# Reshaping a nanobody against a NUDIX hydrolase

The target is a NUDIX hydrolase from Actinomycetes: MTDGLPLSARPRVASGALFVNDVGHVLLVKPTYKDGWDIPGGYVEPGETPIEACEREIREELGLEVHVGNLLVSDWAPSEREGDKLLFVFAGGRLSVEELDAIELQREELEFWEFHAISRFSELMPDRLARRLIAAVDALASNTTAYLEHGLLRT

The starting nanobody, numbered sequentially along its chain: QLQLVESGGGLVQAGGSLRLSCTASGSTYDMGWFRQGPGKEREFVAYISRSGGYTYYADSVKGRFTISRDNAKNTLYLQMNSLKSEDTAVYYCAALPGRLFDSEFVWGKGTRVTVSS

The two are predicted to dock like this:
């Protein structure tokens, strides 16, 4: 405890990238350590910005050098088990055929990558992640940024 | 799925020592110890980064407990010294199994520590 000062929120921060193809499907990755699918991304480390972390995770997980675009979603999603948590989803854009052919998965953490329609998300991931990613797709389409809490839009 | 198994709990007299272990079924990122005493909510005890270079302790245990890890063995330790009756609790290991966007901590089933006077 630091000298009686009030504690402020200290969320763990995660950043992910939304890659969408010509038909509006989202690039998902299948981790080795859980049943559901996820997007490329991960935790922001000390000394990084959320964009820097996102691009580092894409490089580590997919072997690609890409620059992400606009912020699509910020999601305040704390839990009793993890405490405070803040998640950002950035626009990853569309990967070229050459970039897709060059994907080299980080095999310690990832088994597969595939594009999937958002209609499949409820079968492929927890509801909170599905809501978060559907909101990100909607934000991309409308060129906006959505603020969420637990994957639910707060207007 | 990552699994965590705690061991080393038991009955010990106040002032004594115990060493808890937690073996993970695979590699992990951040790890920590939590505990839940009788009639209390689960509380944080100690945290260690993947490399072991950063540690953090709850005030109630600072100076008495030491967290460490051996990544070659996928094992987390908690050395508990100068135990007090207030340290009586079920101790839980927690670990972050991956660094993907929607990663959550995995928890062990706990090991019971009872400190008698």
């Amino acid at each position: 405890m630091t000298d009686g000062l009030p504690l402020s929120a200290r969320p763990r921060v995660a950043s992910g990238a939304l890659f969408v193809n010509d038909v509006g499907h989202v690039l998902l990755v299948k981790p080795t350590y859980k049943d559901g699918w996820d997007i490329p991304g991960g935790y922001v480390e000390p000394g990084e910005t959320p964009i820097e972390a996102c691009e580092r995770e894409i490089r580590e997980e997919l072997g690609l050098e890409v620059h992400v675009g606009n912020l699509l979603v910020s999601d305040w999603a704390p839990s009793e088990r993890e405490g405070d948590k803040l998640l950002f989803v950035f626009a990853g854009g569309r990967l070229s055929v050459e970039e897709l052919d060059a994907i080299e998965l980080q095999r310690e953490e990832l088994e597969f990558w595939e594009f999937h329609a958002i209609s499949r998300f409820s079968e492929l991931m927890p509801d909170r992640l599905a809501r978060r990613l559907i909101a990100a797709v909607d934000a991309l389409a409308s060129n906006t940024t959505a603020y969420l809490e637990h994957g639910l839009l707060r207007t | 799925q990552l699994q965590l198994v705690e061991s080393g709990g038991g009955l010990v007299q106040a002032g004594g020592s115990l060493r808890l272990s937690c073996t993970a079924s695979g590699s992990t990122y951040d790890m920590g110890w939590f505990r839940q005493g009788p009639g209390k909510e689960r509380e944080f005890v100690a945290y260690i980064s993947r490399s072991g270079g950063y540690t953090y302790y709850a005030d109630s245990v600072k100076g008495r407990f030491t967290i460490s890890r051996d990544n070659a063995k996928n094992t987390l330790y908690l050395q508990m010294n100068s135990l007090k009756s207030e340290d009586t609790a079920v101790y839980y290991c927690a670990a972050l199994p991956g660094r993907l966007f929607d990663s959550e901590f995995v928890w062990g089933k706990g090991t019971r520590v009872t400190v008698s006077s």

All structures and outcomes here are computed predictions, and no binding has been measured.

## Trial 1: Positions 47 and 100

Swapping the binder's tyrosine 47 to histidine and leucine 100 to tyrosine is predicted to be about neutral, so the starting design stays. Tyr47 only grazes the target's Arg12, and His47 finds no steady partner. Tyr100 keeps the leucine's packing against target Pro31 and Leu110, trades Tyr33, Asp38 and Glu61 for Lys34 and Glu109, and hydrogen-bonds to the Glu109 backbone. Binder Ser103 meanwhile loses its hydrogen bond to target Tyr33, so gains and losses may cancel.

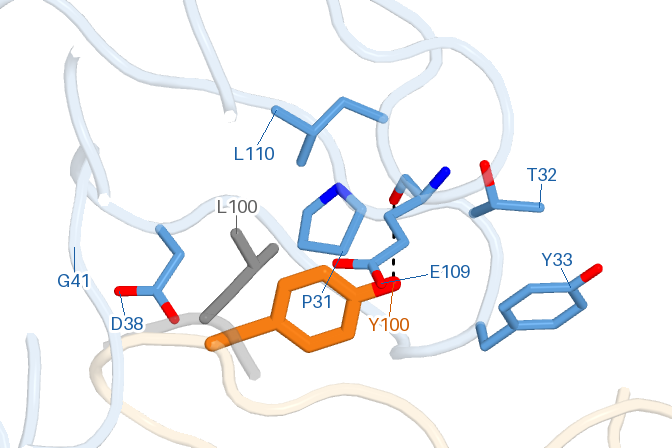
Leucine 100 (gray) to tyrosine (orange), with target residues in blue, including Pro31, Tyr33, Glu109 and Leu110. Throughout, dashed lines are the polar contacts of just the one model drawn; a bond that most other predictions lack is treated as absent in the text.

## Trial 2: Positions 96 and 104

Changing leucine 96 to tryptophan and glutamate 104 to tyrosine is expected to hurt. Leu96 rests against target Tyr43, while Glu104 forms a salt bridge with target Arg128 despite lying near the like-charged Glu82. The variant cannot be placed reliably. Tryptophan may be too bulky, or the salt bridge may be worth more than relief from the repulsion.

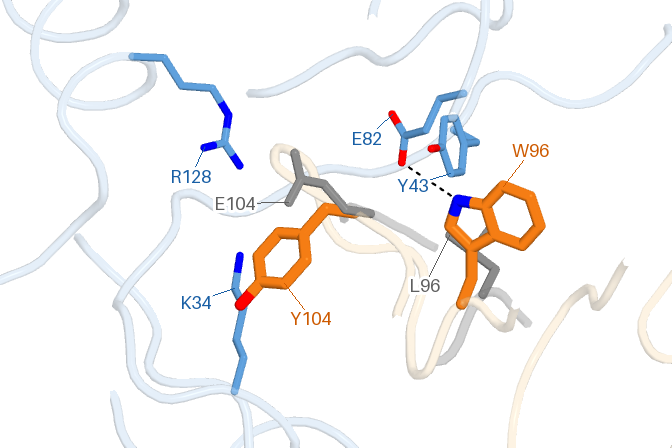
Leucine 96 to tryptophan and glutamate 104 to tyrosine, with target Lys34, Tyr43, Glu82 and Arg128.

## Trial 3: Positions 98 and 102

With glycine 98 to serine and aspartate 102 to leucine, the design ranks far worse. Gly98 hardly meets the target, but Asp102 forms salt bridges with target Lys34, Arg128 and Arg132. No dependable pose emerges. Leucine cannot pair with that basic cluster, which makes it the likelier culprit, although serine could also restrict the loop.

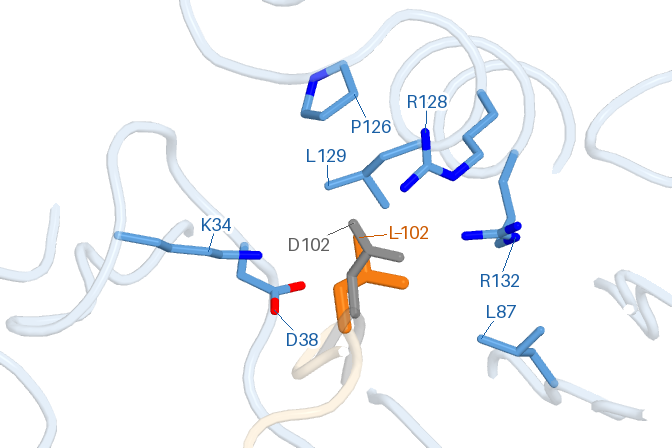
Aspartate 102 to leucine, among target Lys34, Asp38, Arg128, Leu129 and Arg132.

## Trial 4: Positions 102 and 104

For aspartate 102 to glutamate with glutamate 104 to glutamine, the predicted effect is strongly negative. Both original residues pair with target Arg128, and the variant's placement is uncertain. Position 102 keeps its charge but grows by a methylene, while 104 keeps its size but loses its charge. Either change could upset the pairing.

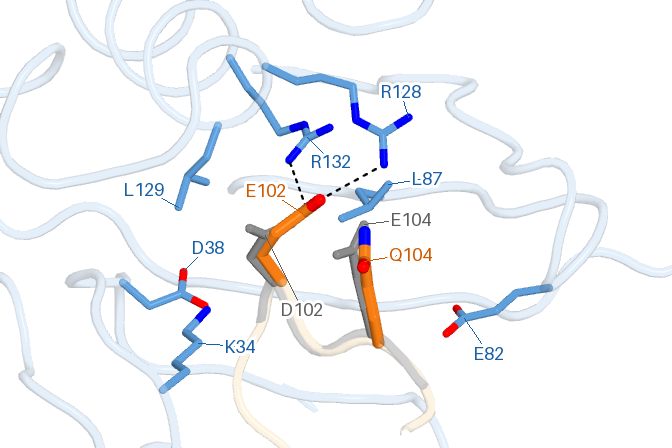
Aspartate 102 to glutamate and glutamate 104 to glutamine, with target Lys34, Glu82, Arg128 and Arg132.

## Trial 5: Positions 100 and 102

Taking leucine 100 to lysine and aspartate 102 to tyrosine is predicted to be highly deleterious. Lysine brings a charge where leucine lay against the target's nonpolar Pro31 and Leu110, and tyrosine removes the acid facing its basic cluster. Either could explain why the binder finds no convincing position.

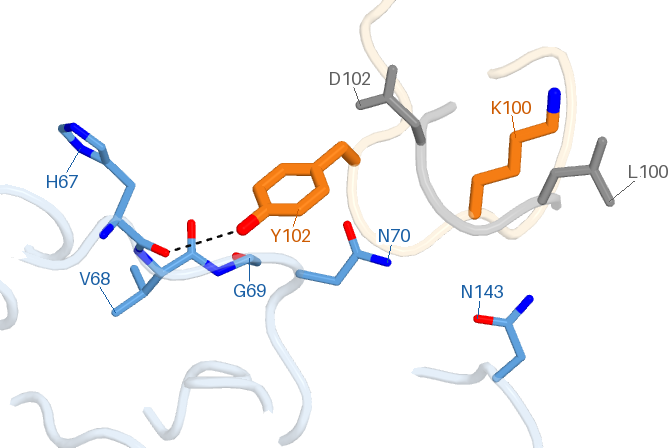
Leucine 100 to lysine and aspartate 102 to tyrosine, with the old binder laid onto the new pose near target His67, Val68 and Asn70.

## Trial 6: Positions 96 and 100

The design carrying leucine 96 to aspartate and leucine 100 to tyrosine is expected to be a much stronger binder, and it becomes the best design so far. Asp96 retains the packing against target Tyr43, adds a hydrogen bond to it and forms a salt bridge with Arg12. Tyr100 hydrogen-bonds to the target backbone at Tyr33 and Glu109.

The pose shifts too: binder Tyr29 gives up its hydrogen bond to target Glu109 for one to Glu45 and meets Tyr43, while binder Asp30 reaches target Arg12. Tyr100 was also part of the neutral first trial, which points toward the new acid, but the two swaps may work together.

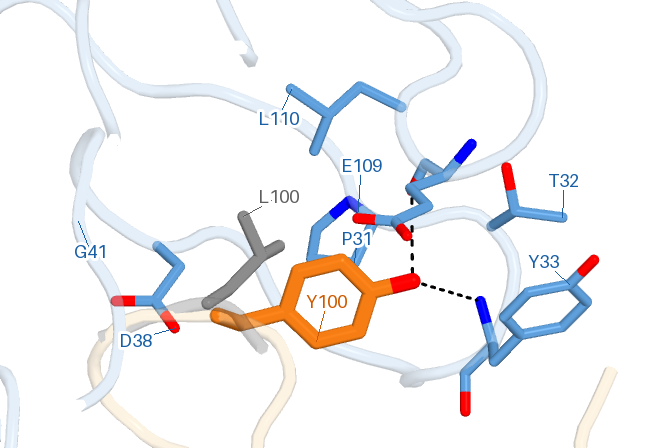
Leucine 100 to tyrosine, with target Pro31, Tyr33, Asp38, Glu109 and Leu110.

## Trial 7: Positions 47 and 55

Swapping tyrosine 47 to histidine and threonine 55 to asparagine is expected to help, and both are carried into the best design so far. Where Tyr47 only brushes the target, the smaller His47 settles against its loop at Glu82 and Gly83, and binder Phe44 gains contact with the adjacent Arg81. Neither residue at 55 makes steady contact, though an indirect role remains possible. Histidine found no partner in the first trial, so the shifted pose may be what brings this loop within reach.

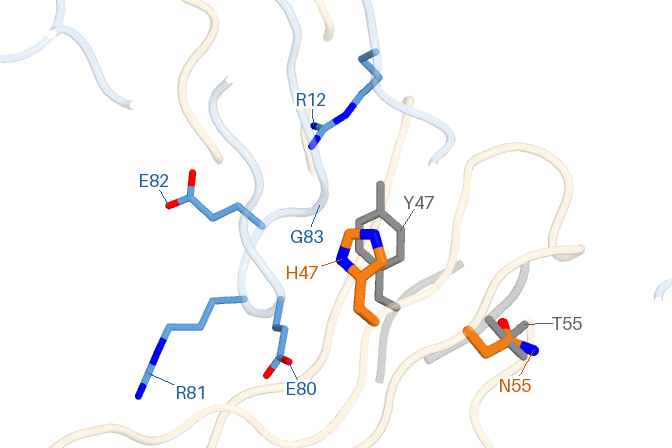
Tyrosine 47 to histidine and threonine 55 to asparagine, with target Arg12, Arg81, Glu82 and Gly83.

## Trial 8: Positions 96 and 98

Aspartate 96 to glutamate, together with glycine 98 to leucine, ranks far worse than the best design so far. Asp96 engages target Arg12 and Tyr43, and Gly98 just skims that tyrosine. The new pose is too uncertain to interpret, but a longer acid could misalign the loop, and leucine could crowd it or disfavor a bend that glycine allows.

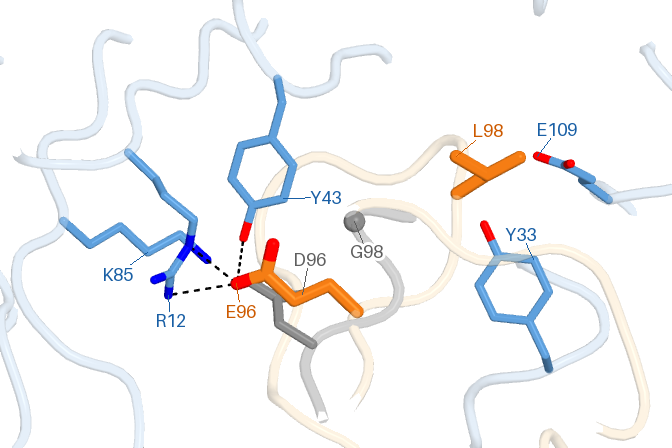
Aspartate 96 to glutamate and glycine 98 to leucine, with target Arg12, Tyr33, Tyr43 and Glu109.

## Trial 9: Positions 47 and 96

Returning histidine 47 to tyrosine while changing aspartate 96 to glutamate is expected to hurt badly. Glu96 keeps the aspartate's interactions with target Arg12 and Tyr43, but the pose moves and binder Tyr29 loses its packing against both. Tyr47 also gives up the contacts with target Glu82 and Gly83. Perhaps the longer acid holds its partners only by displacing its neighbors, although the two swaps cannot be separated here.

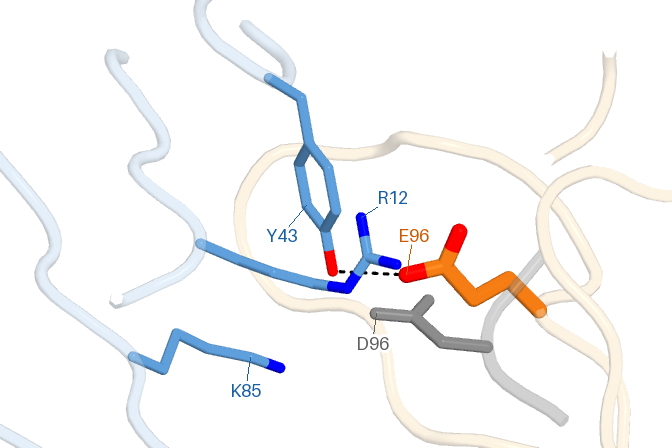
Aspartate 96 to glutamate, beside target Arg12, Tyr43 and Lys85.

## Trial 10: Positions 30 and 56

With aspartate 30 to proline and tyrosine 56 to valine, the nanobody is expected to be a much weaker binder. Asp30 forms a salt bridge with target Arg12, Tyr56 only grazes target Asp84, and neither replacement makes steady contact. The pose shifts, again pulling binder Tyr29 off target Arg12 and Tyr43. The lost charge or proline's rigid backbone seems the likeliest cause.

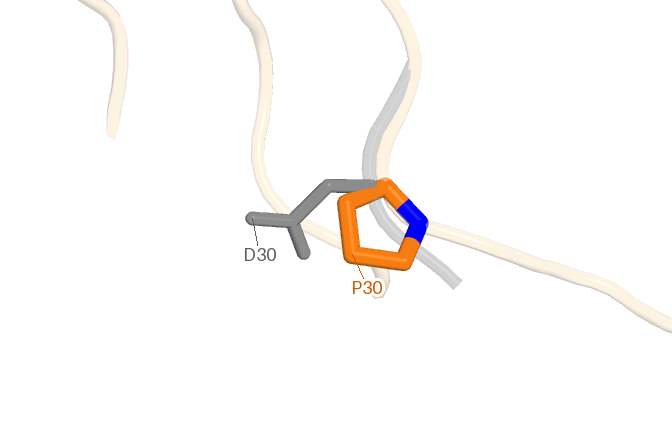
Aspartate 30 to proline, with the old binder laid onto the new pose and no target residue close enough to draw.

## Trial 11: Positions 47 and 100

Reverting histidine 47 to tyrosine and tyrosine 100 to leucine has a large negative predicted effect. Leu100 still packs against target Pro31, Tyr33 and Leu110, but the hydrogen bonds to the Tyr33 and Glu109 backbone disappear. Tyr47 touches target Gly83 without Glu82, and binder Asp102 loses its salt bridge to target Lys34. Asp96 is still present, so it apparently cannot sustain the whole gain without these partners.

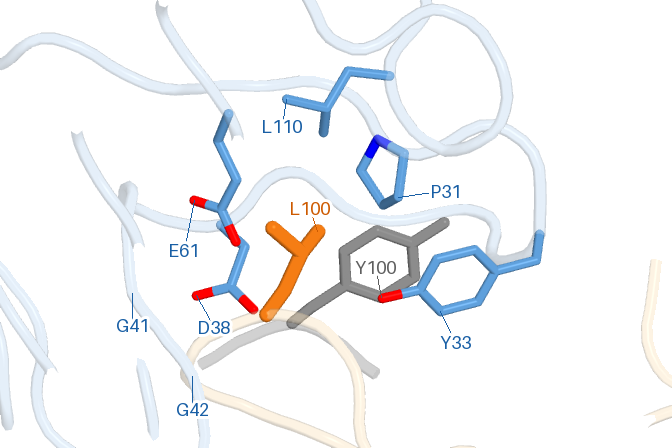
Tyrosine 100 to leucine, among target Pro31, Tyr33, Asp38, Glu61 and Leu110.

## Trial 12: Positions 101 and 105

Swapping phenylalanine 101 to alanine and phenylalanine 105 to glutamate is predicted to be severely deleterious. Phe101 fills a largely hydrophobic target pocket lined by Ala14, Ile39, Leu87, Val89 and Leu129, and Phe105 lies against target Glu82. The variant has no trustworthy pose. Alanine would presumably leave the pocket empty, while glutamate would set one acid beside another.

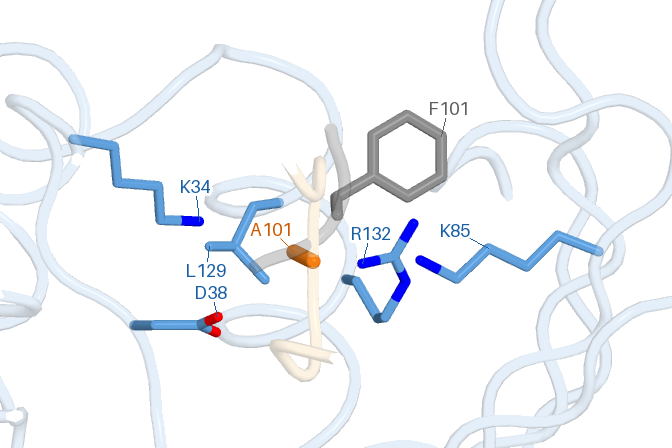
Phenylalanine 101 to alanine, with the old binder laid onto the new pose near target Lys34, Asp38, Leu129 and Arg132.

## Trial 13: Positions 47 and 105

Histidine 47 to threonine with phenylalanine 105 to histidine ranks far worse. Both original rings lean on target Glu82, and after the swaps the binder's position is unresolved. A shorter side chain at 47 and a more polar ring at 105 may together loosen the hold on that loop.

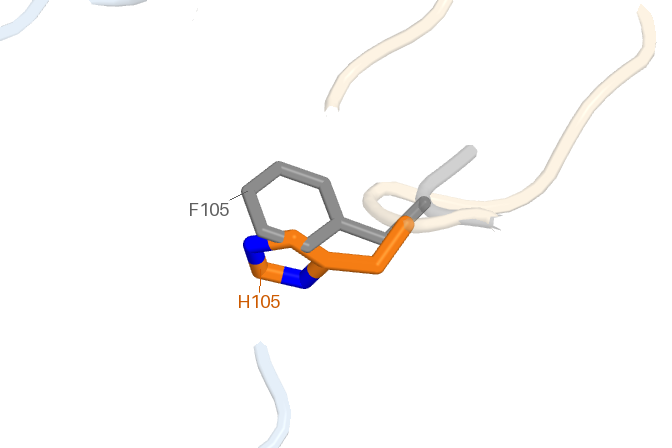
Phenylalanine 105 to histidine, with the old binder laid onto the new pose and no target residue near enough to show.

## Trial 14: Positions 100 and 101

Changing tyrosine 100 to alanine and phenylalanine 101 to tryptophan is expected to hurt greatly. Alanine lacks the ring and hydroxyl with which Tyr100 engages the target around Tyr33 and Glu109, and tryptophan may overfill the pocket that holds Phe101. With no reliable pose, both explanations remain inferences.

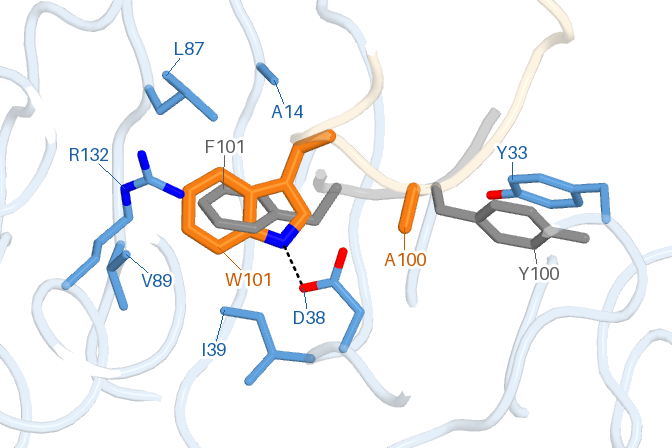
Tyrosine 100 to alanine and phenylalanine 101 to tryptophan, with target Ala14, Tyr33, Ile39, Leu87 and Val89.

## Trial 15: Positions 99 and 101

For arginine 99 to tyrosine with phenylalanine 101 to leucine, the predicted effect is sharply negative. Arg99 lies against target Tyr33 and forms a salt bridge with Glu109, which tyrosine cannot replace. Leucine stays hydrophobic but may fill the pocket less well than a flat ring. The complex is too uncertain to say which matters more.

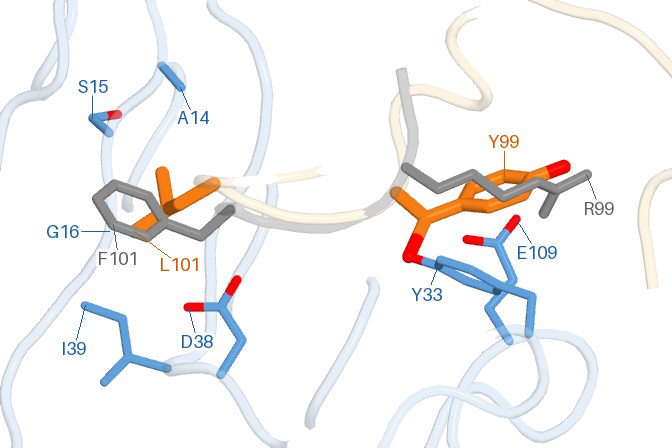
Arginine 99 to tyrosine and phenylalanine 101 to leucine, with target Ala14, Tyr33, Ile39 and Glu109.

## What the target wants from a binder

The best design overall comes from trial 7 and ranks far better than the start. It carries tyrosine 47 to histidine, threonine 55 to asparagine, leucine 96 to aspartate and leucine 100 to tyrosine.

Its sequence: QLQLVESGGGLVQAGGSLRLSCTASGSTYDMGWFRQGPGKEREFVAHISRSGGYNYYADSVKGRFTISRDNAKNTLYLQMNSLKSEDTAVYYCAADPGRYFDSEFVWGKGTRVTVSS

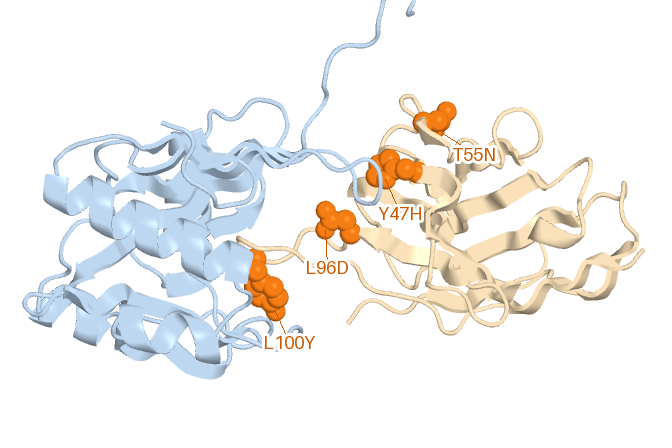
The final complex, with the target pale blue, the binder pale orange and the side chains that differ from the start as orange spheres.

The predictions favor an interface built around binder residues 96 to 105, though paired swaps leave each position's share uncertain. Phe101 fills the hydrophobic pocket, and Tyr100 combines packing with hydrogen bonds to the target backbone. Complementary charges surround them: binder Asp30 and Asp96 face target Arg12, binder Asp102 and Glu104 face the patch around target Lys34 and Arg128, and binder Arg99 faces target Glu109. The rings of His47 and Phe105 hold the target's Glu82 loop.

The predictions disfavor designs that remove those charges, resize the phenylalanine at 101, replace the glycine at 98 or give up the packing around target Glu82. Even lengthening aspartate to glutamate at 96 or 102 appears only in designs that rank far worse, so short acids are the favored choice at both.